# Substitutions in a minibinder against a Myxococcota metallophosphoesterase

The target was a metallophosphoesterase from Myxococcota.

Target sequence: MRATWLTDIHLNFLRPLALKAFYDRVKAEKPDAVLITGDIAEGDSVHRYVAELADHVGKPTYFVLGNHDYYRSNIRVVRGDIVRASKRATYLPAVGPVQLTPRVVMIGVDGWGDARCGDLASTVQLSDWKLIEDFKKSRVDRDARLELLQRLGTAEARTLSEKLAAVPETPELLVLTHVPPFPGACVYDGEVSSPAWQPWFTCIATGEVLAQYAAEHPGQQITVLCGHSHGLGTYQHAPNLVVRTGGWPPHVEGYGNPVVQATLELAR

Starting binder: SIDELMDKLFKLLDKLEESDGKEREDILEEITELLKSVSGFDPRELFEMLQYLKGKIRIIKEDIEEEKE

Predicted structure:
Amino acid sequence: MRATWLTDIHLNFLRPLALKAFYDRVKAEKPDAVLITGDIAEGDSVHRYVAELADHVGKPTYFVLGNHDYYRSNIRVVRGDIVRASKRATYLPAVGPVQLTPRVVMIGVDGWGDARCGDLASTVQLSDWKLIEDFKKSRVDRDARLELLQRLGTAEARTLSEKLAAVPETPELLVLTHVPPFPGACVYDGEVSSPAWQPWFTCIATGEVLAQYAAEHPGQQITVLCGHSHGLGTYQHAPNLVVRTGGWPPHVEGYGNPVVQATLELAR
Amino acid sequence: SIDELMDKLFKLLDKLEESDGKEREDILEEITELLKSVSGFDPRELFEMLQYLKGKIRIIKEDIEEEKE
């Protein structure tokens, strides 16, 4: 089974001709399914872009949302809109485990940089805190912002635990998430991101859930696909738990240059 | 105050997206001048926001050039 993986594609930064060219590149991979690990567009448009991509490619599309997907909106509204937007595209946090093949089951959760590692005193500033309505009250209150980030990570971990509890016995588990679940998977420009970025770009809460689940299921191969930090990497957390971080190649300008991360050959 | 400067930049970006013609060019120039005011701050602390703003400005400039056809 061919699964084409996309992440951090920011389709709202493409004009119509470039959008069509990107959709044609995805279709040319001859996928059986498309997998998207978030940051598809922005809050007012992500539901339209995900539907448009799925319709153009004409294949089942499975996705989670990233932090940019909430921009100029809020978490509740965007998640409500996205569930109703398309029959060809499935928001993985809203459904139970998906049987992609007899051997491979897939789940997904968005994740959130949950302020649980790195340098919590970091002065790094993010567009998230100005553009996501849920952060308006914490914009000038750093402690309130840290508390909100930690609550968001805890909520994501709870969702992930519920998904994992429903996973049947299977040789392989594929997990889609946007935010790297371990510090070693949070990569930028070929390196693990510095302590200044880690609090905002790593979801420790989901990582702890994954690590515990992997230890309890040593015979199951678990592959996590994520993005968010815009660096390419592979991080082996345990013998049966590997994390692949997708993003932008080192020589590709950021927004407006989406790529196909990989086309995976999933076992049948 | 870096927060006040960045708030002003994001508000100007919103106005830019709603504007047409000469007003767009005037707002772009105002954004450019405000960006010079970040010289007293470590640009690495603002890196993500500046990359986002650069991307948004680029797509708006492309819209402007197409409209001049």

All structures and binding effects described here were predicted, and none were measured.

## Round 1: M49Q+E69Q

M49, in the binder's third helix, lay against target Q125, L126, S127 and K130, while the binder's terminal E69 had no lasting contact. Once M49Q+E69Q was made, the predicted interaction was strengthened, and this became the baseline.

Q49 stayed against target Q125 and L126 and hydrogen-bonded to the L126 backbone. An amide satisfying an exposed backbone group is a plausible explanation, although neither substitution was tested alone.

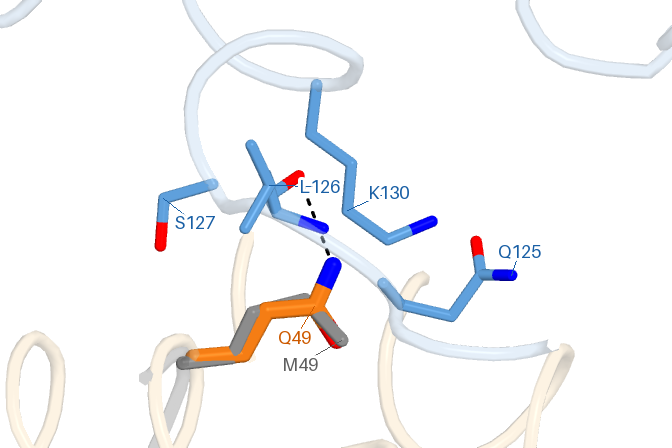
M49Q by target Q125, L126, S127 and K130, with the old side chain gray, the new one orange and target residues blue. Only one of the repeated predictions is pictured each time, with dashes for its possible hydrogen bonds; the text goes by what most predictions agree on, which may be fewer bonds.

## Round 2: E45A+I59Y

Binder loop residue E45 touched target T123 and shared a backbone hydrogen bond with Q125. I59, in helix 3, rested on target F13 and R15. When both substitutions entered the baseline, predicted binding declined sharply, and they were dropped.

No reliable pose emerged, so contacts could not explain the loss.

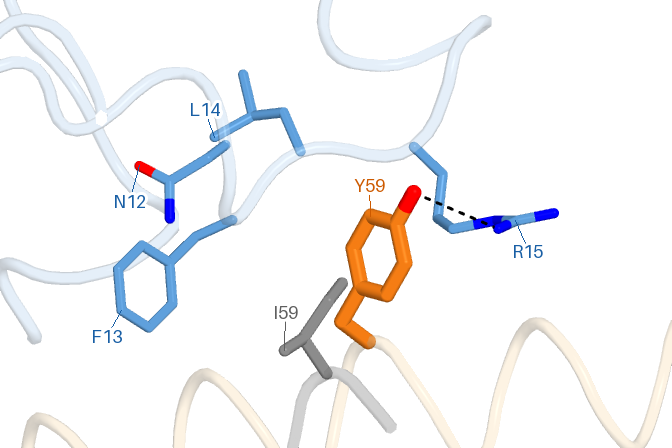
I59Y with target N12, F13, L14 and R15.

## Round 3: F47R+I59Y

Binder F47, early in helix 3, leaned on target W197, and I59 on target F13 and R15. Relative to the baseline, F47R+I59Y made the modelled interaction much weaker and was discarded.

R47 hydrogen-bonded to target Y188, while Y59 reached target L14 and bonded to R15. However, binder E45 and L46 lost contacts with target Q125. The bulky tyrosine may have shifted the binder at the loop's expense.

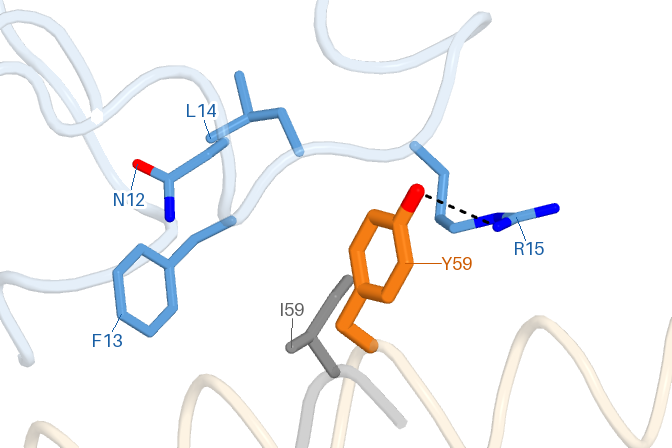
I59Y beside target N12, F13, L14 and R15.

## Round 4: R44D+F47Y

Binder loop residue R44 only grazed target W197, against which binder F47 sat. Predicted affinity following R44D+F47Y turned out about unchanged, so the baseline stayed.

Y47 kept the W197 contact and hydrogen-bonded to target Y188, while D44 remained peripheral. The added bond brought no evident net benefit, perhaps because it merely replaced bonds to water.

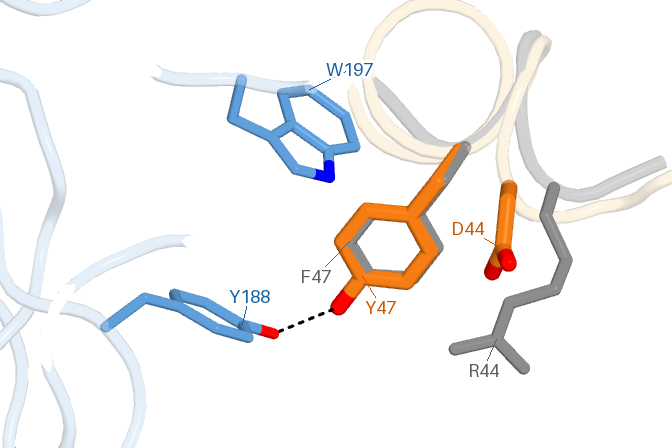
R44D+F47Y with target Y188 and W197.

## Round 5: F47E+K56E

In binder helix 3, F47 contacted target W197, while K56 lay on target F13 and formed a salt bridge with E42. With F47E+K56E, the modelled complex seemed far more loosely bound, and neither was kept.

E47 still touched W197 and bonded to target Y188. E56 put a negative charge beside target E42, and binder Y52 lost its packing against that glutamate. Turning attraction into repulsion was the likeliest cause.

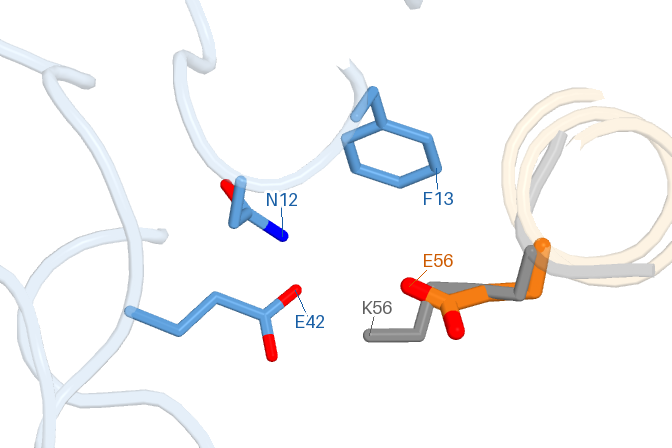
K56E with target N12, F13 and E42.

## Round 6: Q51E+D63T

On the same binder helix, Q51 brushed target E253 and Y255, and D63 formed a salt bridge with target R15. Once Q51E+D63T was made, the computed interaction was undermined, leaving the baseline in place.

T63 touched and hydrogen-bonded to R15 but could not pair with its charge, and E51 only skimmed Y255. The lost salt bridge may have mattered, as may the extra negative charge near target E253.

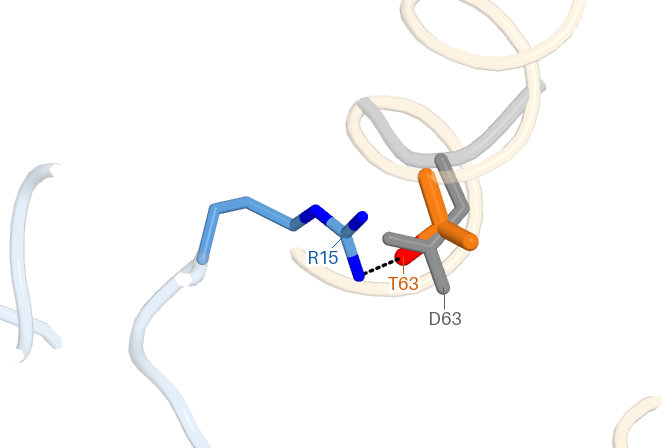
D63T with target R15.

## Round 7: F10W+F47L

F10, in binder helix 1, nestled against target S127, K130 and L131, and F47 against target W197. When this pair was introduced, predicted binding declined steeply, and it was set aside.

Both new side chains kept the old partners, so the contacts explained little. Binder Q49 switched its hydrogen bond from the target's L126 backbone to that of Q125, and binder Y52 left target S127. Possibly the larger tryptophan crowded this central patch.

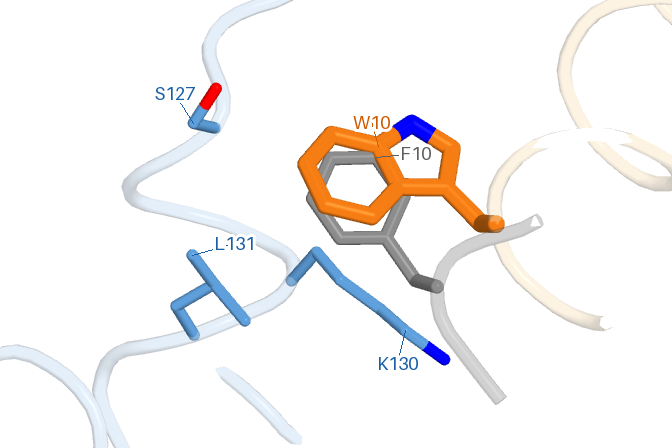
F10W with target S127, K130 and L131.

## Round 8: Q51K+I59E

Binder Q51 sat at the fringe of target E253 and Y255, while I59 covered target F13 and R15. Relative to the baseline, Q51K+I59E made the predicted interaction far weaker and was rejected.

The variant could not be placed with confidence. Glutamate might seem a natural partner for R15, but burying its charge against the F13 ring could be costly. An effect of K51 could not be excluded.

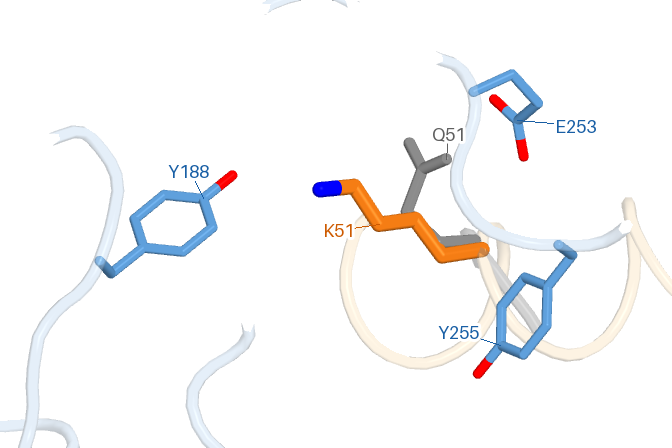
Q51K, laid onto the earlier design's pose, with target Y188, E253 and Y255.

## Round 9: R58M+D63E

In binder helix 3, R58 hydrogen-bonded to the backbone of target Y255, and D63 paired with target R15. Computed affinity following R58M+D63E turned out much lower, so the baseline stood.

There was no trustworthy pose to inspect. Glutamate preserves aspartate's charge, whereas methionine cannot supply arginine's side-chain hydrogen bonds, making R58M the likelier culprit.

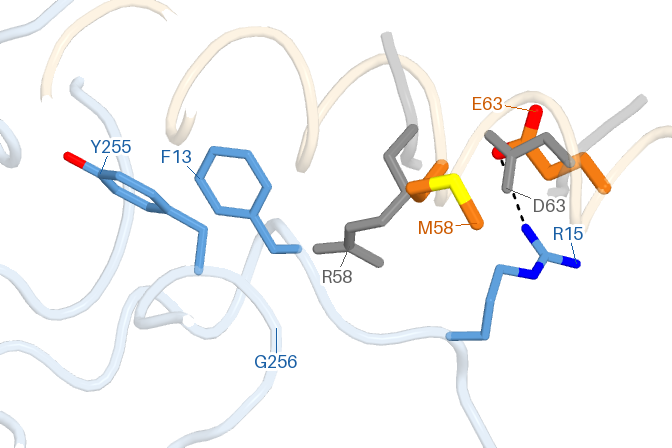
R58M+D63E with target F13, R15, Y255 and G256.

## Round 10: D3K+E45P

D3, in binder helix 1, had no stable partner, while E45 met target T123 and the Q125 backbone. With D3K+E45P, the predicted complex seemed more loosely bound, and the pair was dropped.

K3 made no stable contact either, and P45 retained the loop's interactions, leaving the decline unexplained. Proline may have strained the loop, or the charge changes may have acted at a distance.

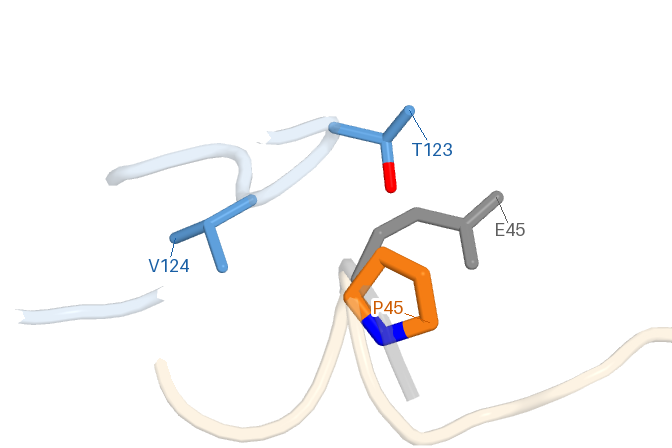
E45P with target T123 and V124.

## Round 11: F47R+D63E

Binder F47 rested on target W197, and D63 was paired with target R15. Once F47R+D63E was made, the modelled interaction was strengthened, giving a new baseline.

R47 had no persistent target contact. E63 kept the salt bridge and also lay along R15, perhaps thanks to its longer reach. Nearby, binder R58 bonded to the target's F13 backbone, I59 reached target L14, and E62 met target R15, although binder E17 lost its salt bridge to target R72.

Both substitutions had appeared in losing pairs, which pointed suspicion at their earlier companions, I59Y and R58M.

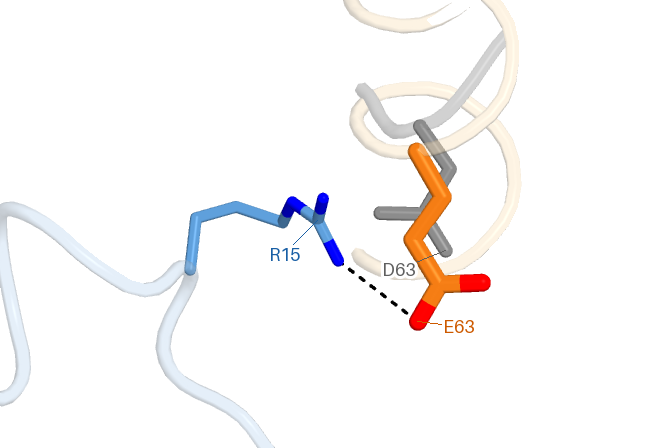
D63E with target R15.

## Round 12: E45A+E62Q

Binder E45 contacted target T123 and the Q125 backbone, and E62 lay against target R15. When E45A+E62Q entered the new baseline, predicted binding held roughly steady, and the pair was not adopted.

A45 and Q62 preserved those contacts, suggesting that neither charge was essential. Binder R58 traded its bond to target F13 for a salt bridge with E253.

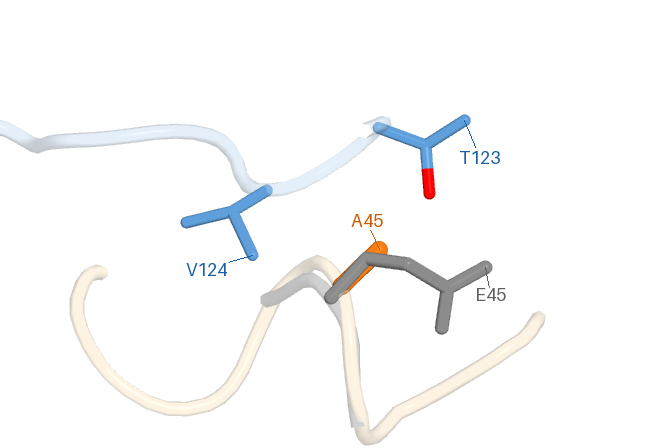
E45A with target T123 and V124.

## Round 13: E48D+Y52N

In binder helix 3, E48 touched target L126 and W197 and hydrogen-bonded to the side chain and backbone of S127. Binder Y52 sat among target F13, H68, Y71, S127, L131 and Y255, bonding to E42. Relative to the baseline, E48D+Y52N made the computed interaction far weaker and was discarded.

No dependable pose was found. Aspartate may have fallen short of S127, and asparagine probably left the aromatic pocket underfilled, but their effects could not be separated.

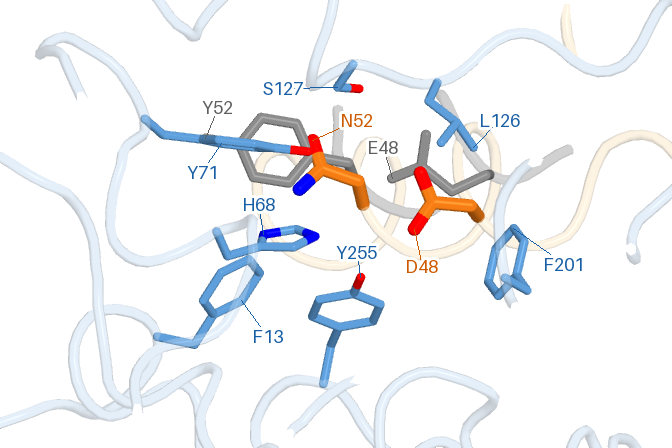
E48D+Y52N with target F13, H68, Y71, L126, S127, F201 and Y255.

## Round 14: R24K+E45A

R24, in binder helix 2, had no regular target contact, while E45 adjoined target T123 and Q125. Predicted affinity following R24K+E45A turned out essentially unchanged, and the baseline was retained.

K24 stayed out of the interface, and A45 again kept the loop's contacts. A bond between backbones needs no particular side chain, which probably explained the tolerance for alanine.

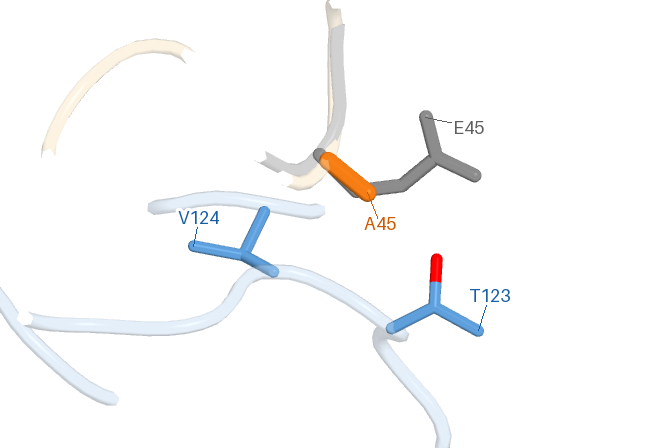
E45A beside target T123 and V124.

## Round 15: Q49L+Y52W

Binder Q49 touched target Q125 and bonded to the L126 backbone, while Y52 filled the aromatic pocket by target E42. With Q49L+Y52W, the modelled complex seemed more loosely bound, so neither was kept.

L49 lost that bond and only brushed target Q125 and S127. W52 still bonded to E42, but binder E48 lost its hydrogen bonds to target S127. Disruption of this polar network, by either substitution, was a plausible cause.

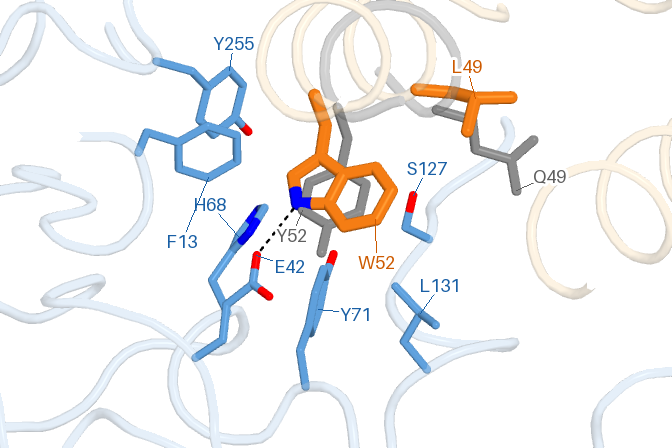
Q49L+Y52W with target F13, E42, H68, Y71, S127, L131 and Y255.

## The final design: F47R+M49Q+D63E+E69Q

The best design combined rounds 1 and 11. It was predicted to bind better than the start, with a confidently modelled interface.

Final binder: SIDELMDKLFKLLDKLEESDGKEREDILEEITELLKSVSGFDPRELREQLQYLKGKIRIIKEEIEEEKQ

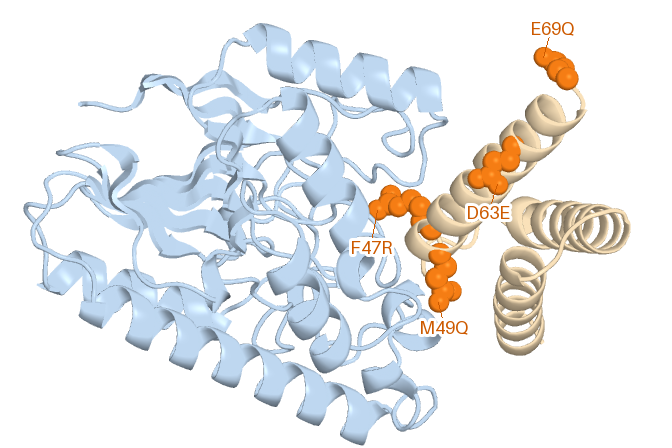
The final complex, with the target pale blue, the binder pale orange and side chains that differ from the start as orange spheres.

## What this target wants from a binder

The predictions favored an interface centered on binder helix 3: tyrosine at 52 for the aromatic pocket, glutamate at 48 for target S127, and glutamine at 49 for the target's L126 backbone. Further along, they favored lysine at 56 opposite target E42, arginine at 58 for backbone hydrogen bonding, a compact hydrophobic residue at 59, and an acid at 63, preferably glutamate, for target R15. Binder helix 1 contributed F10 packing, with D7 and D14 pairing with target K130 and R72, respectively.

Binder position 47 accepted varied side chains, 45 tolerated alanine, and 62 tolerated glutamine. The predictions disfavored designs with an acid at 56, tyrosine or glutamate at 59, tryptophan at 10 or 52, shortened residues at 48 and 52, or no charge at 58 or 63. Because substitutions always came in pairs, these preferences for single positions remain inferences.